Side-chain edits to a minibinder against 3-dehydroquinate dehydratase

The surface that this binder covers on bacterial 3-dehydroquinate dehydratase centres on an exposed β-strand. To one side lies a helix bearing both hydrophobic and basic side chains, and to the other a largely polar stretch of loop and helix. The binder is a 63-residue miniprotein with one helix and three strands. Every structure here is computed, and every effect on binding is a prediction drawn from the modelled interface, with nothing measured.

Target sequence: MKILVLNGPNLNLLGTREPEIYGHETLADIETEMKAVCPEVEIEFRQSNAESDLITWIGAARGQFDGIIINPAALTHTSLGVCDALKAVADVVPAVEVHLSNTHKREEIRHTSLTASACIGQIMGFQGFGYTLALRALVNRLERS

Starting binder sequence: SSPIRRLADVVLEDVAEYLRREGIKKLDYVIIELDEGKQEMLLFLKHKDREYTVYMNDAGDNQ

Predicted structure:
Amino acid sequence: MKILVLNGPNLNLLGTREPEIYGHETLADIETEMKAVCPEVEIEFRQSNAESDLITWIGAARGQFDGIIINPAALTHTSLGVCDALKAVADVVPAVEVHLSNTHKREEIRHTSLTASACIGQIMGFQGFGYTLALRALVNRLERS
Amino acid sequence: SSPIRRLADVVLEDVAEYLRREGIKKLDYVIIELDEGKQEMLLFLKHKDREYTVYMNDAGDNQ
């Protein structure tokens, strides 16, 4: 099983900027924990500040990866391109959306993210641990088939 | 158990581990919504000024 983990704009700064909000973990720390939790799963971890990189990587995931975990960062509310890419592969490469902090009220969960409509789940507010939650949930879903 | 029930078990176990690691001993609220008909789960937690959300859909085709 092979999972693609995508990280959008400015997440390369994670661990140094506003750690009270986003946590003290770097992307490398998060990757290390995810691999430790599911050692049988092949994990590929990527980050880009460029919307076009995320779109291209998502589109290429069909036939390469079994699932996607994505933190779209600022693109969450602005990129139809990322949303459309996720929808285009969703029949065979399901995606779970992760956010480090929670910016949504309970009643707004399905209406406040442009990319959420293309994903099978959303996890918010657990800082870096949200990636591990997403991984475990996605693996559970994929092992069913 | 149903697919969404098994998924909910995994999520709840991992959230409990997170709470333990963070030293969170009291929550302001916990809301769990499990709909086996739609194969959806929603978990909402609050601890002081922080809110946490898990939403998962396990119906097969994404709508």
């Amino acid at each position: 099983m092979k999972i693609l983990v995508l990280n959008g704009p400015n997440l390369n700064l994670l661990g140094t900027r506003e750690p009270e909000i986003y946590g003290h973990e770097t992307l490398a720390d998060i990757e290390t924990e995810m691999k430790a939790v599911c050692p049988e799963v092949e994990i590929e971890f990527r980050q880009s500040n460029a919307e076009s990189d995320l779109i291209t990587w998502i589109g290429a995931a069909r036939g390469q990866f079994d699932g996607i975990i994505i933190n779209p960062a600022a693109l969450t509310h602005t990129s139809l391109g990322v949303c459309d890419a996720l929808k285009a592969v969703a029949d065979v490469v399901p995606a779970v959306e992760v956010h480090l902090s929670n910016t949504h009220k309970r009643e707004e969960i399905r209406h406040t993210s442009l990319t959420a409509s293309a994903c099978i789940g959303q996890i918010m507010g657990f800082q870096g641990f949200g990636y591990t939650l997403a991984l475990r949930a996605l693996v559970n879903r994929l092992e069913r088939s | 158990s149903s697919p969404i029930r098994r998924l909910a078990d995994v999520v709840l176990e991992d959230v409990a581990e997170y709470l333990r690691r963070e030293g969170i001993k009291k929550l302001d609220y916990v809301i769990i919504e499990l709909d086996e008909g739609k194969q959806e789960m929603l978990l909402f937690l609050k601890h002081k000024d922080r809110e946490y959300t898990v939403y998962m859909n396990d119906a097969g085709d994404n709508q």

In the starting model, the binder's third strand pairs with the target through backbone hydrogen bonds to I120, Q122 and M124, while its helix lies across target F126, F129, L133 and R136. Each step edits the current lead, meaning the best design so far.

Step 1. After M56F, the binder is predicted to hold the target more tightly than the starting design does. The methionine, on the third strand, sits among target V96, I120, G121 and A137. Phenylalanine keeps these neighbours and also reaches target I123, so the larger, more rigid side chain probably fills this hydrophobic hollow better. Elsewhere, binder E13 gains a salt bridge to target R136, and binder R6 comes close to the like-charged target R144. The M56F variant becomes the current lead.

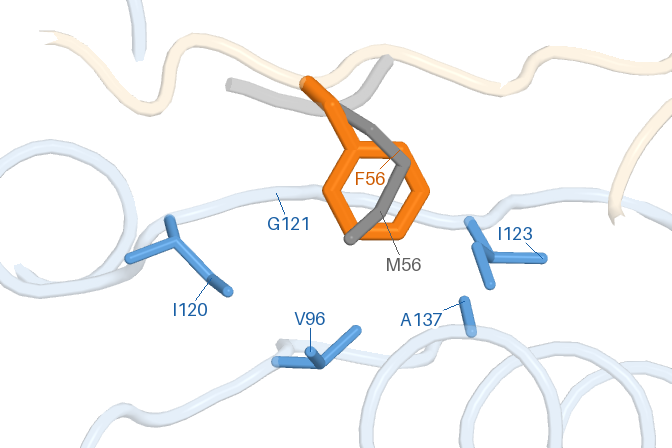
M56F among target V96, I120, G121, I123 and A137, with the old side chain in gray, the new one in orange and target residues in blue. Here and below, any dashes link polar atoms that lie close in one sampled model; the discussion ignores those that don't recur across predictions.

Step 2. The bottom line on T53S is that predicted binding is essentially unaffected. Serine preserves what threonine does on the third strand: the hydrogen bond to target N102, the contact with I109 and the backbone pairing with M124. Binder E51 loses its hold on target N102, without evident cost. The threonine methyl group seems dispensable, but removing it brings no advantage, so T53 stays.

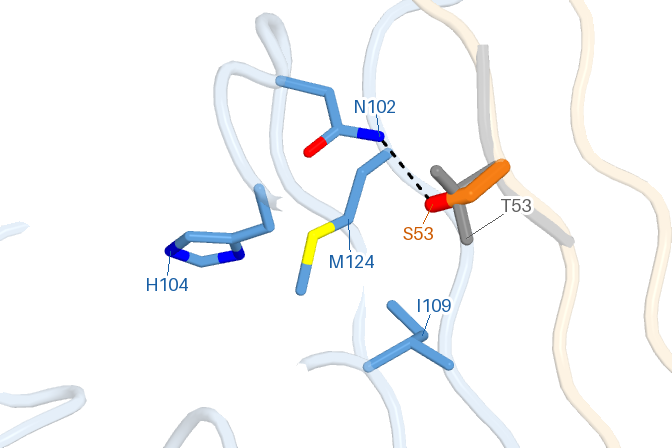
T53S with target N102, H104, I109 and M124.

Step 3. When L42E is modelled, the complex is about as stable as that of the current lead. On the second strand, leucine rests against target I109. Glutamate trades that for a salt bridge with target R110, but also sits near the negative target E107. Meanwhile binder E33 and E40 lose their own bridges to R110, binder I31 leaves target R106, and binder T53 gains side-on contact with target M124. The gains and losses plausibly cancel, and the edit is not kept.

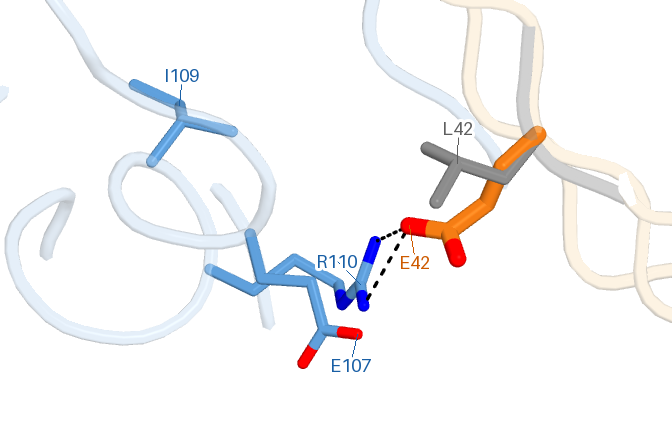
L42E with target E107, I109 and R110.

Step 4. According to the prediction, the L42F variant binds much as the current lead does. Although phenylalanine is hydrophobic, it does not inherit leucine's contact with target I109 and finds no lasting partner on the target. That suggests the leucine contact contributes little. The current lead is unchanged.

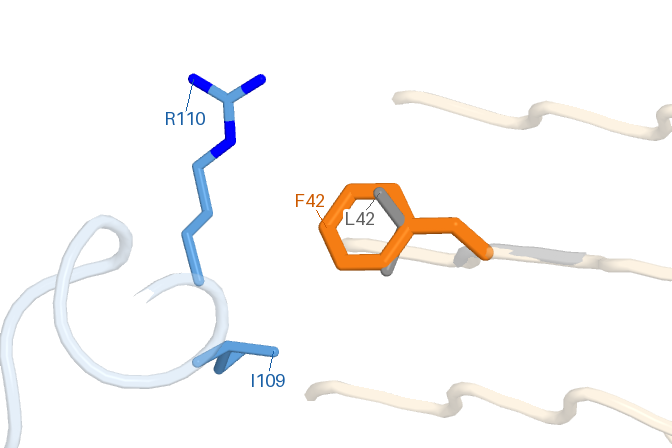
L42F beside target I109 and R110.

Step 5. The N57D variant's engagement with the target is predicted to fade. Both residues, at the end of the third strand, make the same backbone hydrogen bond with target I120. The only loss is the distant bond from the binder E51 backbone to target N102, which also disappears harmlessly in step 2, so the contacts do not explain the result. The added negative charge may be unwelcome here, and N57 is retained.

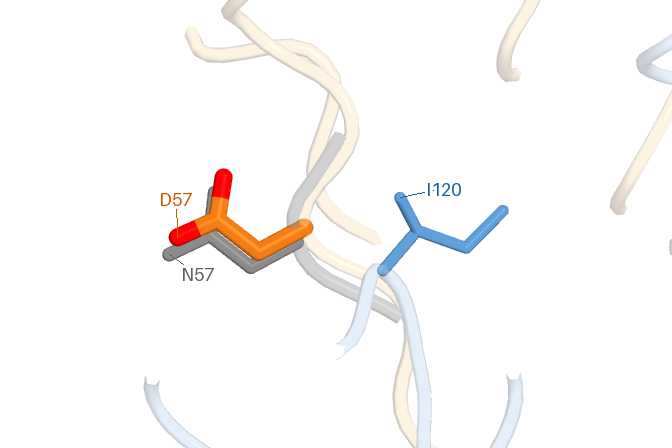
N57D next to target I120.

Step 6. Computed binding after F44Y is about the same. Phenylalanine on the second strand lies against target R106 and I109, whereas tyrosine only grazes R106. The added hydroxyl finds no hydrogen-bond partner on the target, yet the reduced packing appears to be tolerated. The current lead keeps F44.

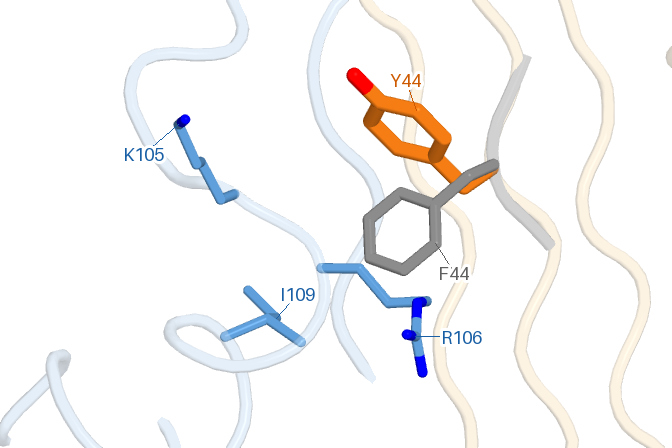
F44Y with target K105, R106 and I109.

Step 7. After Y18H, the binder is expected to hold on about as tightly as the current lead does. This helix position meets target F126 and F129, and the smaller, more polar histidine ring still reaches both. Salt bridges from binder E13 to target R136 and from binder R21 to target E33 drop out, which suggests that neither bears much load. Tyrosine stays.

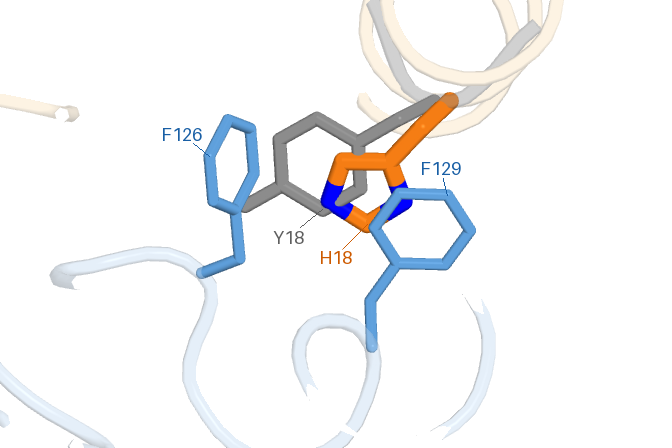
Y18H against target F126 and F129.

Step 8. For R6W, the predicted bottom line is no real change in binding. Arginine near the start of the binder helix sits close to target R144, and tryptophan replaces that pairing of like charges with a packing contact on the same residue. This looks favourable on paper, but solvent may already screen much of the repulsion. The edit is not carried forward.

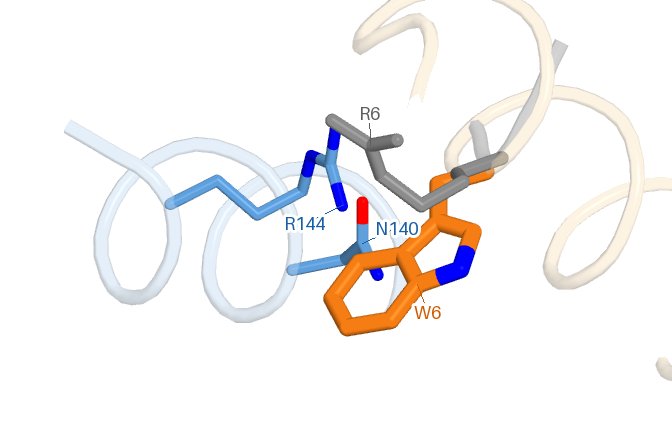
R6W near target N140 and R144.

Step 9. When F44W is modelled, the stability of the complex is largely unaffected. The indole keeps target R106, gives up I109 and spreads over N102, H104 and K105. Elsewhere, binder V11 leaves target L133, the binder E51 backbone loses its bond to target N102, and binder R6 moves away from target R144. Covering more of this polar loop apparently adds no net benefit, so F44 remains.

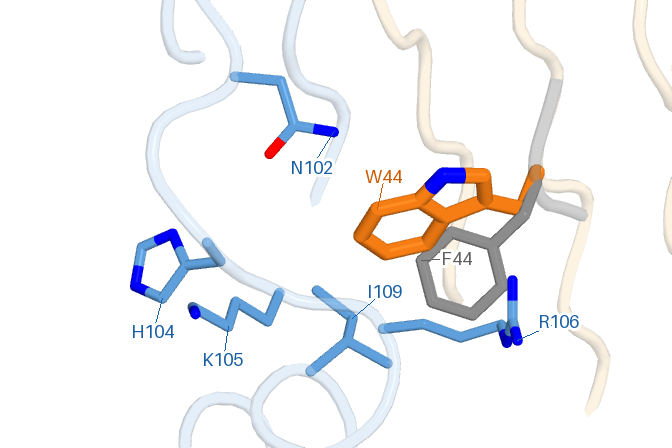
F44W with target N102, H104, K105, R106 and I109.

Step 10. By the prediction, the R21Y variant binds no differently from the current lead. Arginine on the binder helix forms a salt bridge with target E33, while tyrosine makes no persistent contact. The bridge from binder E13 to target R136 goes too. As in step 7, these ion pairs seem expendable, perhaps because water competes well for them. The current lead stands.

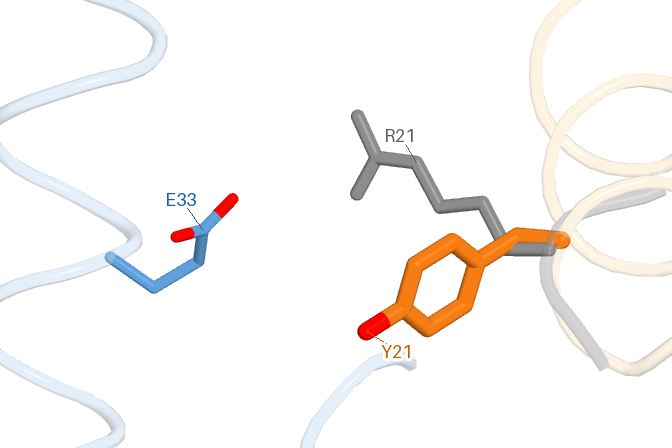
R21Y and target E33.

Step 11. The L42H variant's engagement with the target likely remains steady in the model. Histidine gives up leucine's contact with target I109 and merely brushes R110. Binder I31 also loses target R106, binder E33 its bridge to target R110, and binder E51 its backbone bond to target N102. With acidic, aromatic and polar replacements all neutral, position 42 looks permissive. Leucine is kept.

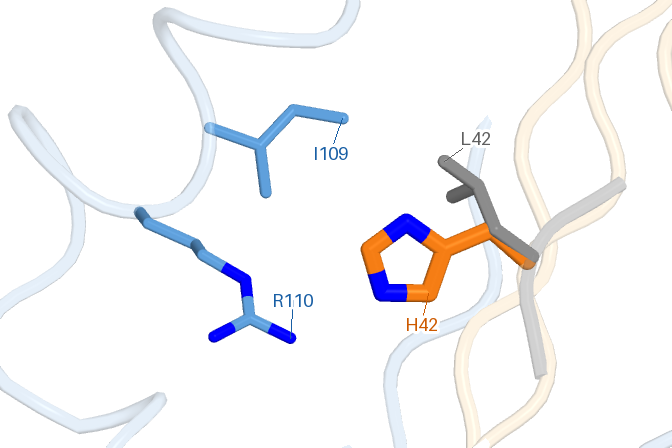
L42H beside target I109 and R110.

Step 12. Predicted binding after N62D is much the same. Asparagine in the binder's C-terminal tail leans on target R141. Aspartate might be expected to pair with that arginine, but it settles on no target residue, possibly because the tail is mobile. Binder R6 also draws away from target R144. The edit is set aside.

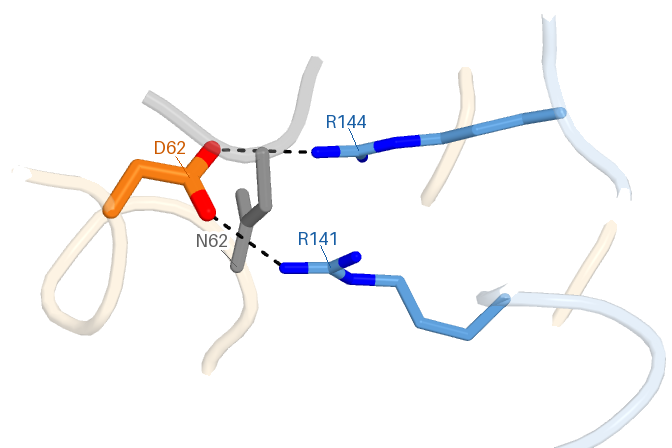
N62D with target R141 and R144, the old binder superposed on the new pose.

Step 13. After D14E, the modelled binder grips the target about as firmly as the current lead does. Aspartate in the middle of the helix touches target F129, L133 and R136 and forms a salt bridge with that arginine. The longer glutamate keeps all of this except F129, while neighbouring binder E13 loses its bridge to R136. Either acid seems to serve, and D14 stays.

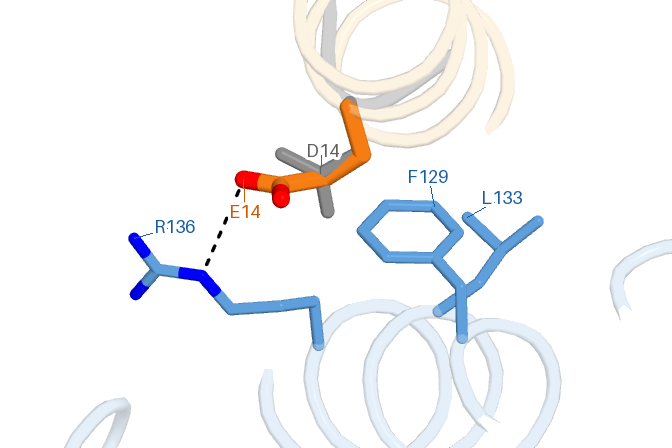
D14E with target F129, L133 and R136.

Step 14. The bottom line on V10L+E51L is improved predicted binding. On the helix, L10 meets target R136 and N140 just as valine does. On the third strand, L51 stays against target N102 but lacks the backbone hydrogen bond seen with glutamate. Binder E33 gains a salt bridge to target R106, while binder V11 loses target L133 and binder E13 its bridge to target R136. Leucine may fit better against the carbon portions of these polar side chains, but the contacts give no clear explanation, and neither edit is tested alone. Both pass into the current lead.

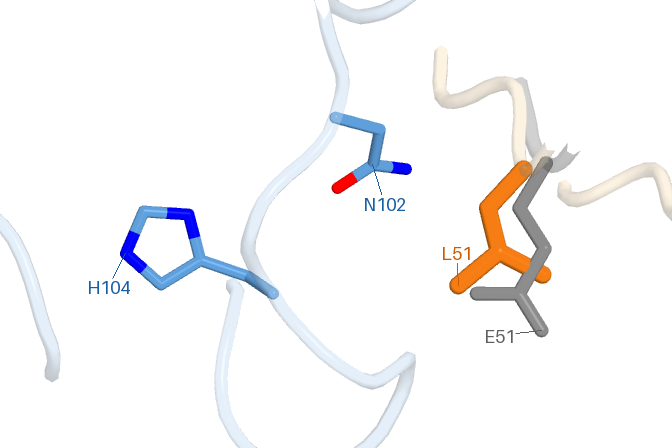
E51L with target N102 and H104.

Step 15. When Y29E is modelled, the complex is stabilized. Tyrosine on the first strand has no consistent contact with the target, whereas glutamate forms a salt bridge with target R106. Binder E33 gives up its own bridge to that arginine, and binder T53 now nestles against target M124. Position 29 is probably the better place from which to offer R106 a negative charge, and using it sacrifices no packing on the target. Y29E joins the current lead.

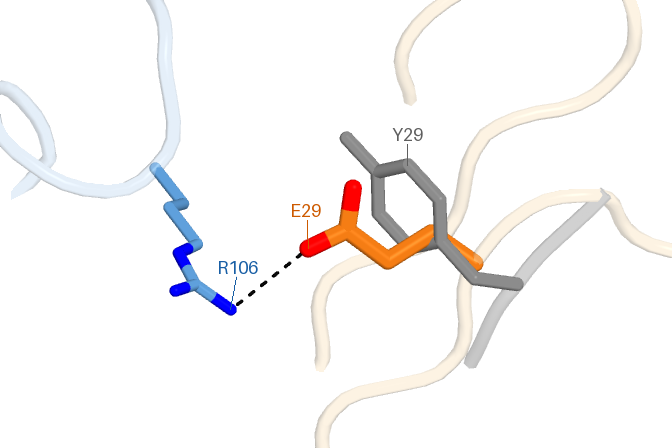
Y29E and target R106.

Step 16. According to the prediction, the I31Y variant binds about as well as the current lead. Isoleucine and tyrosine at this first-strand position both lie against target R106. The ring reaches no new partner, so the extra bulk seems to be accommodated without being useful. I31 is retained.

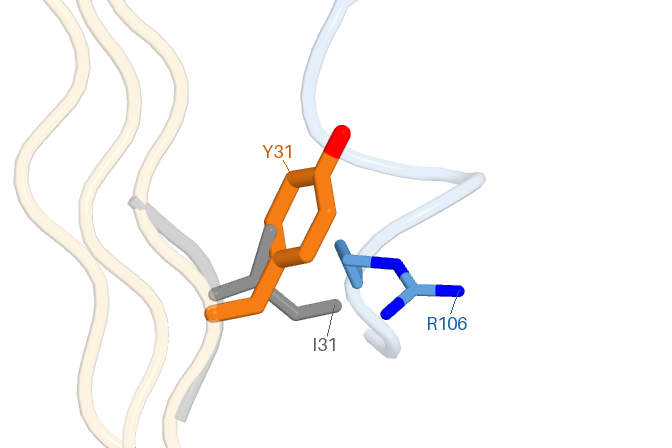
I31Y against target R106.

Step 17. The V54Q variant's engagement with the target is predicted to fall away sharply. Valine sits in the middle of the pairing strand, against target I123 and F126. With glutamine, the binder can no longer be placed reliably on the target, so there are no new contacts to interpret. A longer, polar side chain is probably hard to bury in this hydrophobic spot, and it may disturb the backbone pairing on either side. The current lead keeps V54.

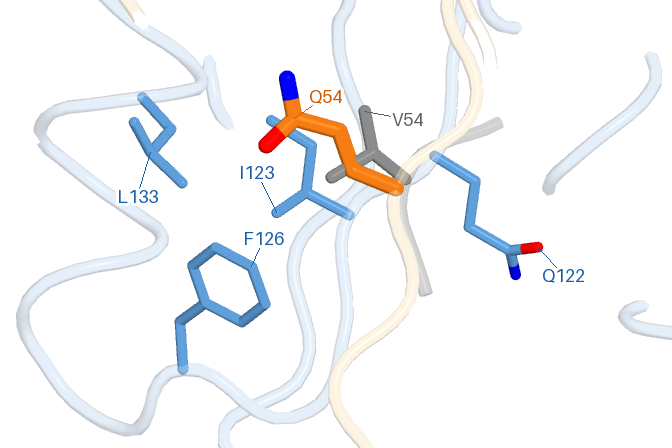
V54Q with target Q122, I123, F126 and L133.

Step 18. Binding after Y18F is computed to be about the same. Phenylalanine contacts target F126 and F129 just as tyrosine does, so the hydroxyl appears unnecessary. Together with step 7, this suggests that several kinds of ring suit the site, although no non-aromatic residue is tested. The current lead is unchanged.

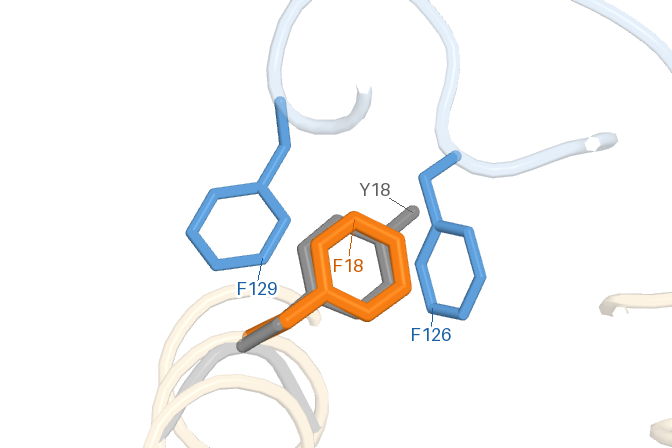
Y18F against target F126 and F129.

The best design overall is the lead from step 15, which carries V10L+Y29E+E51L+M56F. It is predicted to bind far better than the starting design, and its interface is modelled with confidence.

Final binder sequence: SSPIRRLADLVLEDVAEYLRREGIKKLDEVIIELDEGKQEMLLFLKHKDRLYTVYFNDAGDNQ

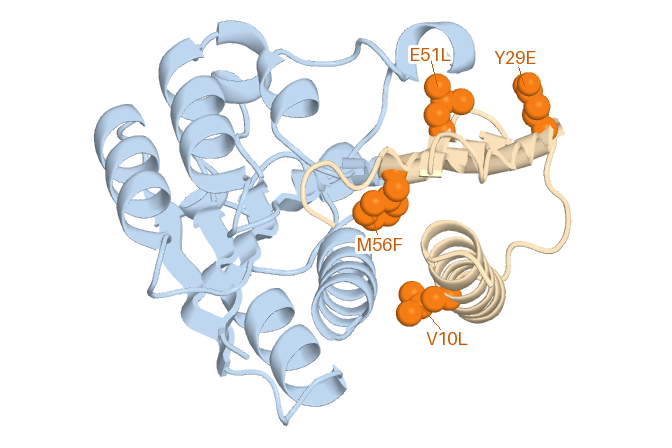
The whole final complex, with the target in pale blue, the binder in pale orange and side chains that differ from the start as orange spheres.

What the predictions favour against this target is a paired strand with well-fitted hydrophobic side chains. Binder T53, Y55 and N57 supply the backbone hydrogen bonds to target M124, Q122 and I120. Between them, a compact nonpolar valine suits position 54, against target I123 and F126, and phenylalanine does better than methionine at 56. The binder helix covers the adjoining surface, with a ring at 18 over target F126 and F129 and either acid at 14 facing target R136. Leucines at binder 10 and 51 are favoured as a pair, and on the polar flank so is a glutamate at 29 within reach of target R106.

The replacements tried at binder 6, 21, 31, 42, 44 and 62 make little predicted difference, even where they add a contact or relieve a repulsion. The changes to avoid lie on the pairing strand: aspartate at 57 and, above all, glutamine at 54, a warning that probably extends to other long polar side chains at that hydrophobic position.